The target was Cupin from Acidithiobacillus marinus.

Target sequence: MLAGLRVVKMLLSHTVRFCEKIQVRRSPDQVIGGASHPYLLRWFLLPKNRYFNVYLHVFLRSDDDRAMHDHPWHNMSYLVHGAYIEHRQSIGGLDSDQLQRPGSIVFRKATQAHRIELIDDAPCTSLFFTGPKIREWGFYTPQGWVHWRDFLDNPNA

Starting minibinder sequence: MANIYSEAEVARRLLESMPNISPEQRRNLVHLAESGGDDNPNASRRRRIRVLTREQAARFDSGEL

The predicted pose of the binder on its target:
């Protein structure tokens, strides 16, 4: 038990240093949300491919609170710095909130609806792992699931 | 498809938007912002940064970009 906690803390410490080195040494590969008010910064840690990707993410703002979203692939997050609340939609429509903190590892099936809320708008750093595309993805609205293209074109719908 | 900005322009905007920049990262971004300084697409041979709208990022994640 105590040895397992030391291993977890040691892994987090090494991962924090690794992520800091990347952020210091190079600019993000993508700045998402526009240059004026960026939402998410992304570094590619592997060459982009259709099988397995690894990103370093820095969230600068919370997800849109109007709707939760799912993903086109299974995914996993390893939270490295900061904290956030993950809002999840369960089967049957009941939402659940889960505090995630540095060291948290969360695997999600592609169909899992969620959104991320930053605590006090403080940025978070995570490693994000994706599998291959297996479905179309979108947003869960009061009228039902809406494809990402339709939702982002008409954000008030 | 994606808007392509000079590294200097992105560096300036990131300095305005990122409250938790380490001192070393800040020095690097300041250096990048000062070295390029304009919107000339041919001014820099350094890494190009893709600035995406949320829709463009969704398209990328969907394999369309």
């Amino acid at each position: 038990m105590l040895a397992g906690l030391r291993v977890v803390k040691m892994l987090l410490s090494h991962t924090v240093r690794f992520c800091e080195k990347i952020q210091v040494r190079r600019s993000p590969d993508q700045v998402i949300g526009g240059a004026s008010h960026p939402y998410l910064l992304r570094w590619f840690l592997l060459p982009k491919n259709r099988y397995f990707n690894v990103y370093l993410h820095v969230f600068l703002r919370s997800d849109d609170d109007r709707a939760m979203h799912d993903h086109p692939w299974h995914n996993m997050s390893y939270l490295v710095h900061g904290a956030y609340i993950e809002h999840r939609q369960s089967i049957g429509g009941l939402d659940s909130d889960q505090l995630q903190r540095p060291g948290s590892i969360v695997f999600r099936k592609a169909t899992q609806a969620h959104r991320i809320e930053l605590i006090d708008d403080a940025p978070c750093t995570s490693l994000f792992f994706t599998g291959p595309k297996i479905r179309e993805w979108g947003f869960y609205t009061p009228q039902g699931w809406v494809h990402w293209r339709d939702f982002l074109d008409n954000p008030n719908a | 498809m994606a808007n392509i900005y000079s590294e200097a322009e992105v560096a300036r905007r990131l300095l305005e938007s990122m409250p938790n920049i380490s001192p070393e990262q800040r020095r690097n971004l300041v250096h990048l912002a000062e070295s390029g300084g304009d919107d000339n697409p041919n001014a820099s041979r350094r890494r190009r940064i893709r600035v995406l709208t949320r829709e463009q990022a969704a398209r990328f994640d969907s394999g369309e970009l």

All structures and binding outcomes described here were computed predictions; none was measured.

## Step 1: Positions 24 and 52

The binder replacements p.Glu24Val and p.Leu52Ala came out behind the starting design in the prediction. Binder Glu24 had rested on target Val24, while binder Leu52 had packed against target Gln30 and made backbone hydrogen bonds to target Val31, Gly33 and Gly34. The variant could not be placed reliably, so weakened support for that strand pairing was only a possible explanation.

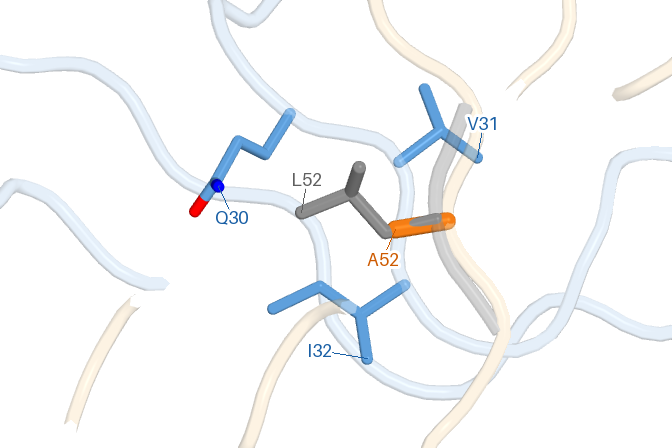
Binder p.Leu52Ala near target Gln30, Val31 and Ile32, with the old side chain gray, the new one orange and target residues blue. Dashes in these pictures mark polar contacts in a single prediction; only those that persist from model to model count as bonds in the text.

## Step 2: Positions 17 and 60

Combining p.Ser17Pro with p.Phe60Tyr put the design behind, with no dependable pose. Binder Ser17 had touched target Pro38, and binder Phe60 had lain against target Gln30, Phe44 and Lys48. Proline may have disturbed the first helix, or the added hydroxyl may have fitted poorly.

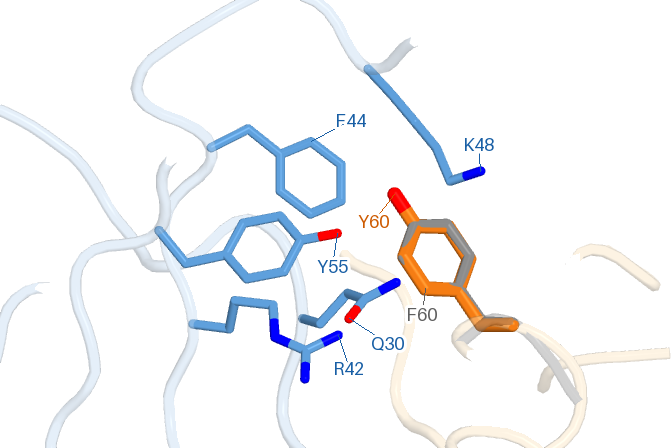
Binder p.Phe60Tyr among target Gln30, Phe44 and Lys48.

## Step 3: Positions 7, 13 and 18

With p.Glu7His, p.Arg13Asn and p.Met18Trp, the prediction stayed about level, and the starting design was kept. Binder Asn13 gained a hydrogen bond to the backbone of target Ala35, and binder Trp18 extended its packing to target Val58. Losses may have offset these gains: binder positions 7 and 47 stopped hydrogen bonding to target Ser27, and binder Arg47 lost its salt bridge to target Asp29.

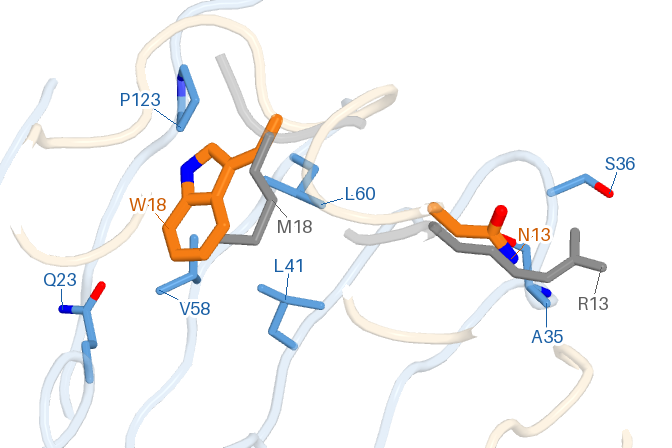
Binder p.Met18Trp and p.Arg13Asn with target Ala35, Leu41, Val58 and Leu60.

## Step 4: Positions 55, 58 and 60

The set p.Glu55Lys, p.Ala58Leu and p.Phe60Leu fell behind the start. In the binder's third helix, Glu55 and Ala58 had both met target Trp148, and Phe60 had met target Phe44. Crowding at the tryptophan or loss of aromatic packing was plausible, but no trustworthy pose emerged to show either.

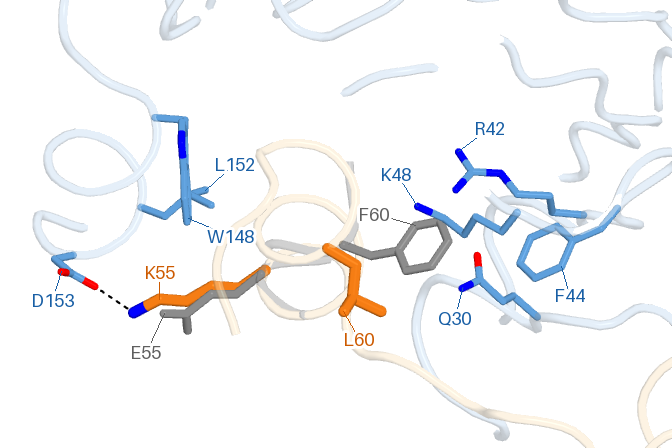
Binder p.Glu55Lys and p.Phe60Leu with target Phe44, Lys48, Trp148 and Asp153.

## Step 5: Positions 24, 25 and 54

Together, p.Glu24Phe, p.Gln25Leu and p.Arg54Pro came out far ahead in the prediction and were carried forward. Binder Phe24 packed against target Glu20, whereas the glutamate had met target Val24. Binder Leu25 kept the contact with target Gln23 and added target Trp43, a suitable partner for a nonpolar side chain. Binder Ser22 also gained a hydrogen bond to target Gln23.

Binder Pro54 only grazed the target, giving up the arginine's packing against target Tyr39 but removing a positive charge near target Arg61. Better packing and less repulsion may both have helped, though no replacement was isolated.

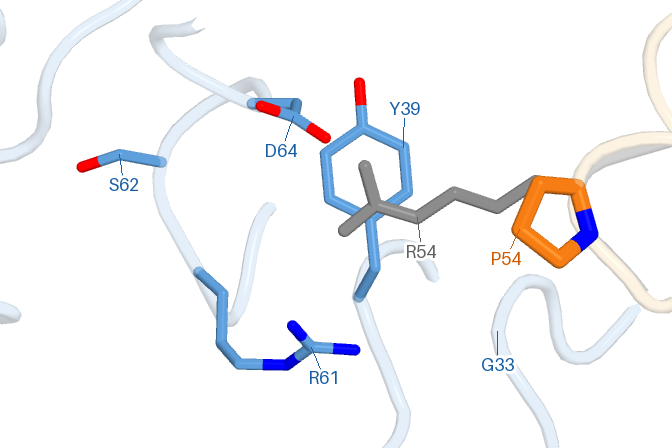
Binder p.Arg54Pro near target Gly33, Tyr39 and Arg61.

## Step 6: Positions 24, 25 and 50

Introducing p.Phe24His, p.Leu25Asn and p.Arg50Glu left the variant far behind the best design so far. Binder Glu50 kept the strand pairing and added a hydrogen bond to target Gln30. However, binder His24 and Asn25 no longer packed against target Glu20 and Trp43, respectively, suggesting that these polar side chains suited the patch poorly.

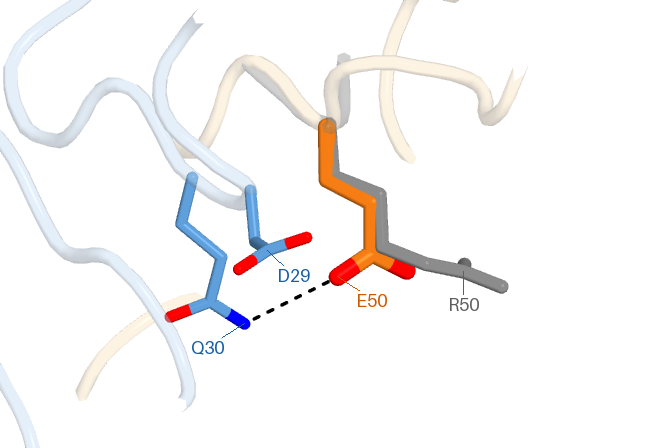
Binder p.Arg50Glu beside target Asp29 and Gln30.

## Step 7: Positions 50, 58 and 64

The prediction placed p.Arg50Tyr, p.Ala58Gly and p.Glu64Ser far behind, without a reliable pose. Binder Arg50 had paired with the target strand, binder Ala58 had touched target Trp137 and Trp148, and binder Glu64 had formed a salt bridge with target Arg149. Serine could not supply that charge, which was one possible cause.

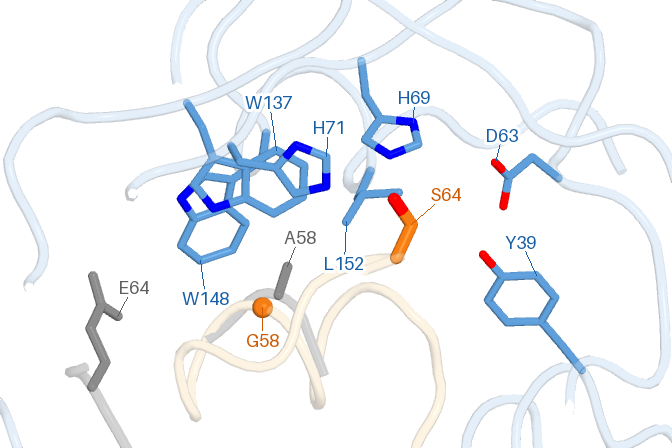
Binder p.Glu64Ser and p.Ala58Gly, laid onto the earlier design's pose, near target Trp137, Trp148 and Leu152.

## Step 8: Positions 13, 24 and 57

A variant carrying p.Arg13Leu, p.Phe24Tyr and p.Ala57Val came out behind. The new side chains kept their respective target partners, Ala35, Glu20 and Ile32, and the tyrosine added target Val24. The cost may have arisen nearby, where binder Ser22 lost its hydrogen bond to target Gln23, as did binder Asn28 to the backbone of target Arg26.

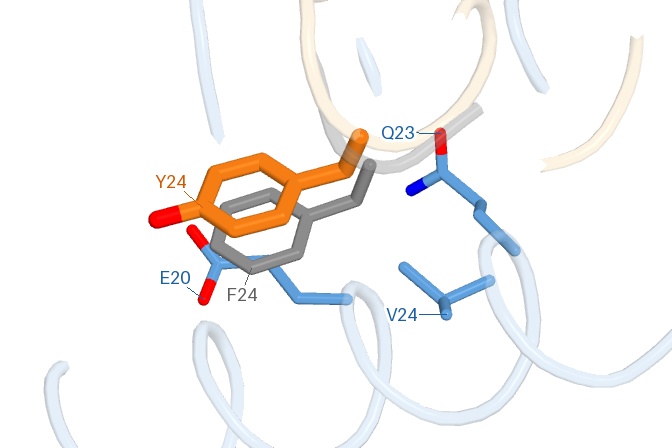
Binder p.Phe24Tyr beside target Glu20, Gln23 and Val24.

## Step 9: Positions 24 and 55

The pair p.Phe24Lys and p.Glu55Leu trailed the best design so far. Binder Lys24 formed a salt bridge with target Glu20, and binder Leu55 settled against target Trp148 and Leu152. These apparently did not make up for losing the aromatic ring and, again, the hydrogen bonds from binder Ser22 and Asn28.

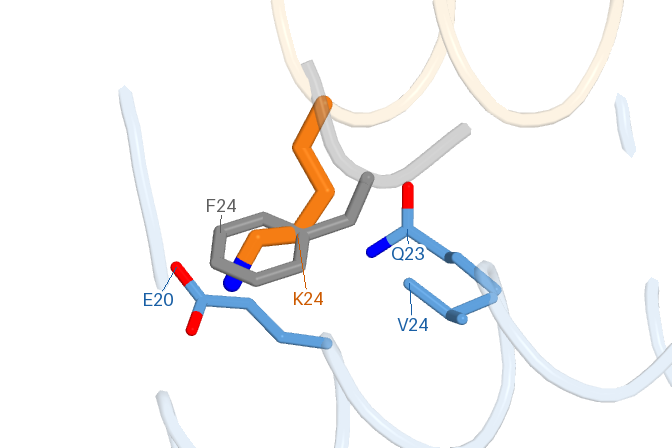
Binder p.Phe24Lys with target Glu20, Gln23 and Val24.

## Step 10: Positions 49 and 60

With p.Ile49Val and p.Phe60Leu, the design dropped far behind. Binder Ile49 had packed against target Ser27 and Val31, which valine only brushed. Binder Leu60 lost the phenylalanine's contact with target Phe44 and scarcely reached target Gln30 and Lys48. Both replacements were nonpolar, so side-chain size and shape probably mattered at one or both sites.

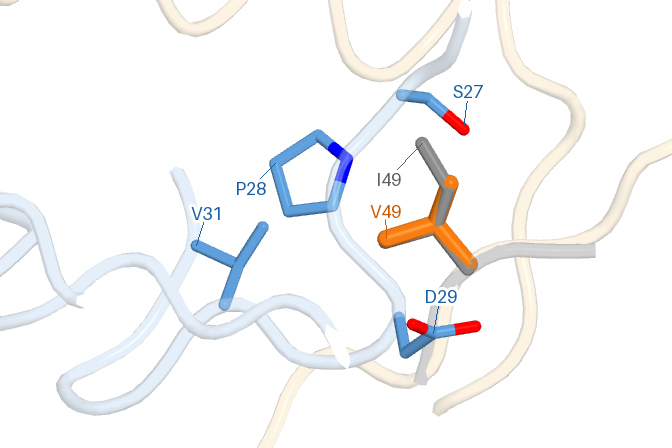
Binder p.Ile49Val near target Ser27, Pro28, Asp29 and Val31.

## Step 11: Positions 24, 47 and 50

The combination of p.Phe24Leu, p.Arg47Gln and p.Arg50Glu finished behind. Binder Leu24 still met target Glu20, and binder Glu50 again hydrogen bonded to target Gln30. Binder Gln47 removed a like charge near target Arg26 but also the salt bridge to target Asp29. That loss, or the missing hydrogen bond from binder Ser22, may have contributed.

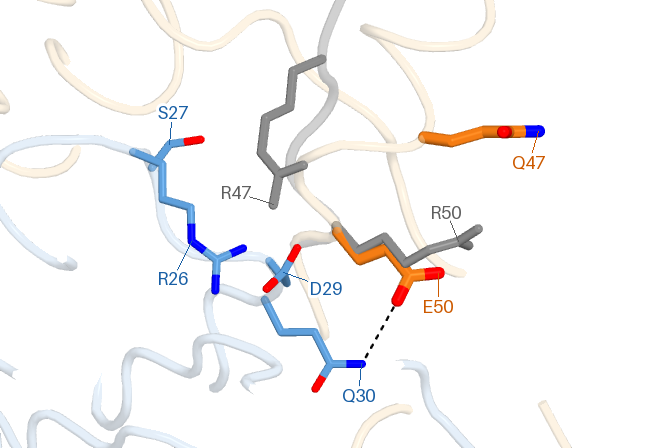
Binder p.Arg50Glu and p.Arg47Gln with target Arg26, Asp29 and Gln30.

## Step 12: Positions 10, 14 and 24

Applying p.Val10Ile, p.Leu14Phe and p.Phe24Leu put the design behind in the prediction. Binder Ile10 made only glancing contact, while binder Phe14 and Leu24 kept their predecessors' partners. Binder Leu25 lost target Trp43, however, and hydrogen bonds from binder Ser22 and Asn28 disappeared, suggesting that the second helix sat less well.

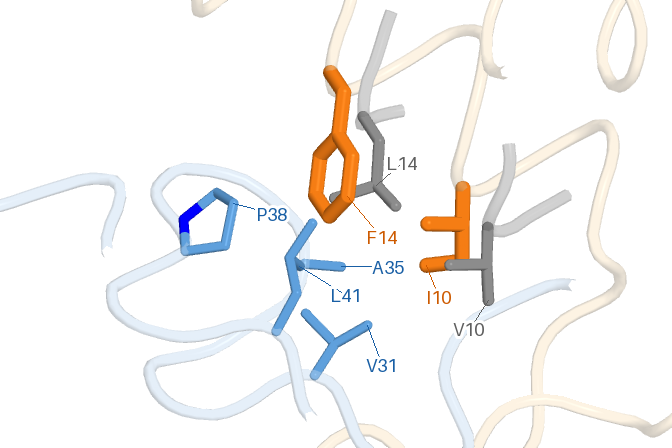
Binder p.Leu14Phe and p.Val10Ile near target Val31, Ala35, Pro38 and Leu41.

## Step 13: Positions 24 and 25

The replacements p.Phe24Glu and p.Leu25Asn came out far behind. Binder Glu24 held no lasting contact, perhaps repelled by target Glu20, and binder Asn25 met target Val24 instead of Gln23 and Trp43. This showed that the pair mattered to predicted binding, without separating their contributions.

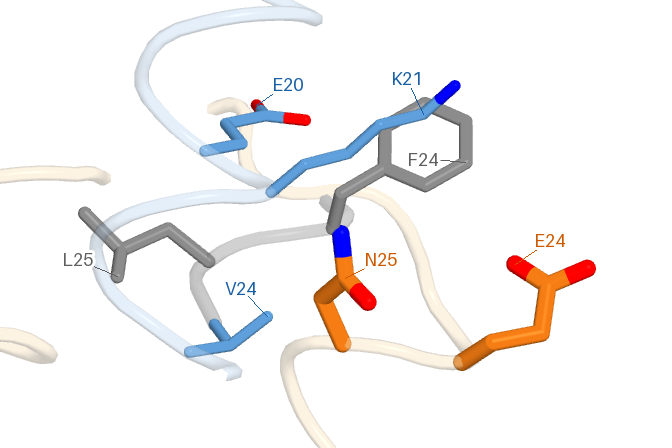
Binder p.Leu25Asn and p.Phe24Glu near target Glu20, Lys21 and Val24, with the old binder laid onto the new pose.

## Step 14: Positions 27, 58 and 64

The prediction put p.Arg27Ser, p.Ala58Val and p.Glu64Asp behind the best design so far. Binder Asp64 preserved the salt bridge to target Arg149, and binder Val58 added contact with target Leu152. Lost packing between binder position 27 and target Val24, and between binder Val51 and target Ala35, may have outweighed that gain.

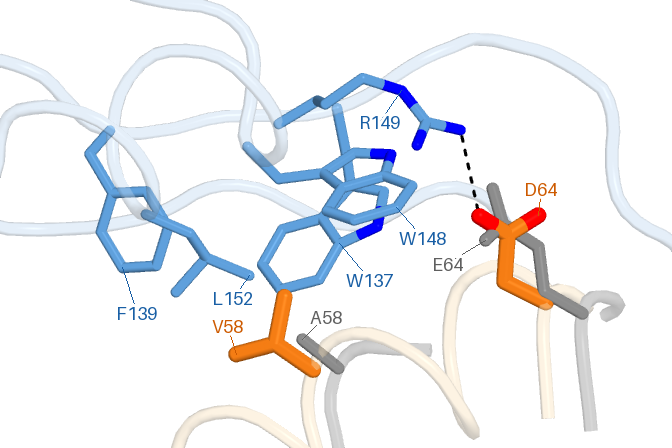
Binder p.Ala58Val and p.Glu64Asp with target Trp137, Trp148, Arg149 and Leu152.

## Step 15: Positions 27 and 58

The pair p.Arg27Lys and p.Ala58Gly came out about even and was not kept. Binder Lys27 preserved the packing against target Val24, while binder Gly58 only skimmed target Trp137 and Trp148. Glycine therefore seemed unlikely to explain step 7 by itself.

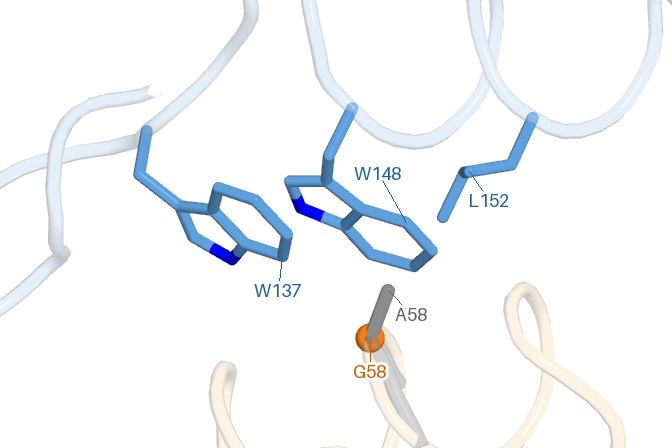
Binder p.Ala58Gly beside target Trp137, Trp148 and Leu152.

## Step 16: Positions 5 and 18

With p.Tyr5Glu and p.Met18Ala, the variant moved ahead in the prediction and became the best design so far. Binder position 5 had no persistent contact before or after, and binder Ala18 largely withdrew from target Pro38 and Leu60. Neighboring binder Ser17 gained packing against target Ser36 and Pro38 and a hydrogen bond to the backbone of target Ala35. Alanine may have let that segment settle closer, although some packing was lost elsewhere and neither replacement was tested alone.

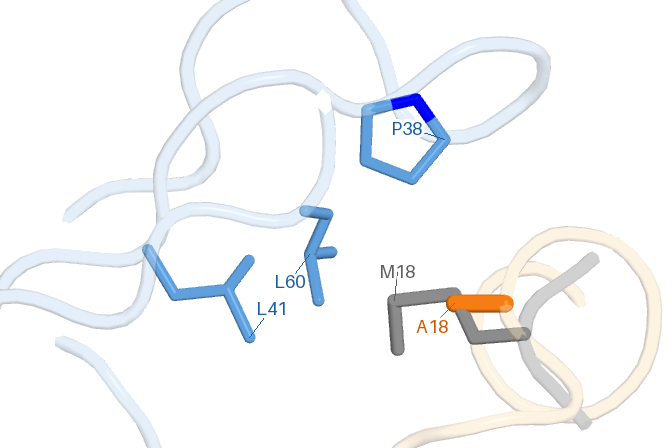
Binder p.Met18Ala near target Pro38, Leu41 and Leu60.

## Step 17: Positions 18 and 50

Adding p.Ala18Ser and p.Arg50Tyr left the prediction essentially unchanged, and neither was retained. Binder Ser18 touched the target as lightly as alanine had. Binder Tyr50 kept the hydrogen bonds to target Asp29 and Val31, presumably because they ran between backbones.

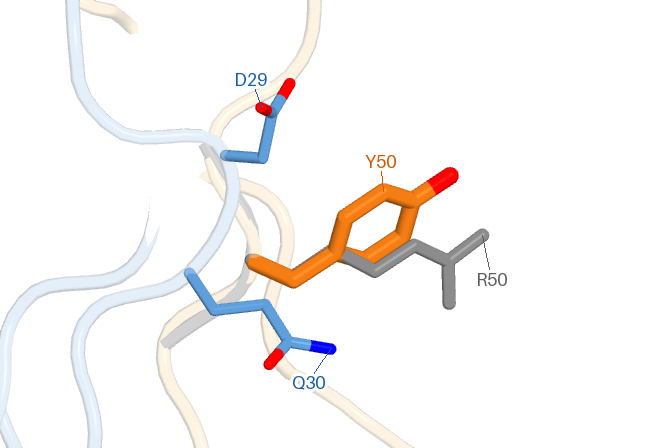
Binder p.Arg50Tyr beside target Asp29 and Gln30.

## The resulting design

The best design overall came from step 16 and stood far ahead of the start in the prediction, with a confidently modelled interface. It carried p.Tyr5Glu, p.Met18Ala, p.Glu24Phe, p.Gln25Leu and p.Arg54Pro.

Final sequence: MANIESEAEVARRLLESAPNISPFLRRNLVHLAESGGDDNPNASRRRRIRVLTPEQAARFDSGEL

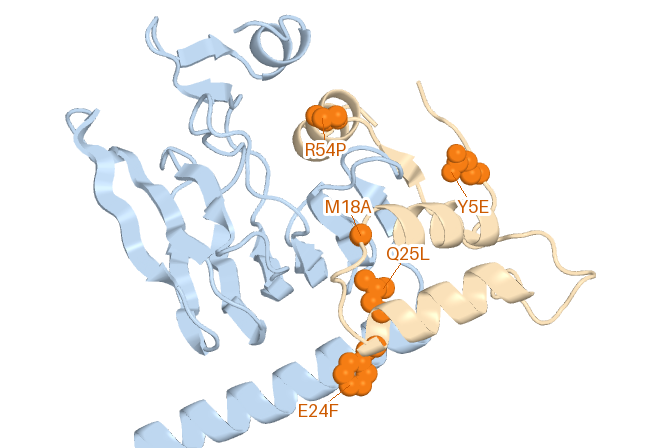
The whole final complex, with the target pale blue, the binder pale orange and side chains that differ from the start as orange spheres.

The predictions favored a binder strand at positions 50 to 52, paired with the target backbone from Asp29 to Gly34 and flanked by nonpolar packing. That meant binder Phe24 and Leu25 against target Glu20, Gln23 and Trp43, binder Ile49 against target Ser27, and binder Phe60 against target Phe44. Every variant that replaced binder Phe24 fell behind and lost the hydrogen bond from binder Ser22, though each carried other changes.

More tentatively, the predictions favored a small side chain at binder position 18, a long basic one at 27, a small one at 58 against the target's tryptophans, and an acid at 64 facing target Arg149. They argued most strongly against making binder positions 24 and 25 both polar or shrinking 49 and 60 together, and less certainly against a positive charge at binder position 54 beside target Arg61.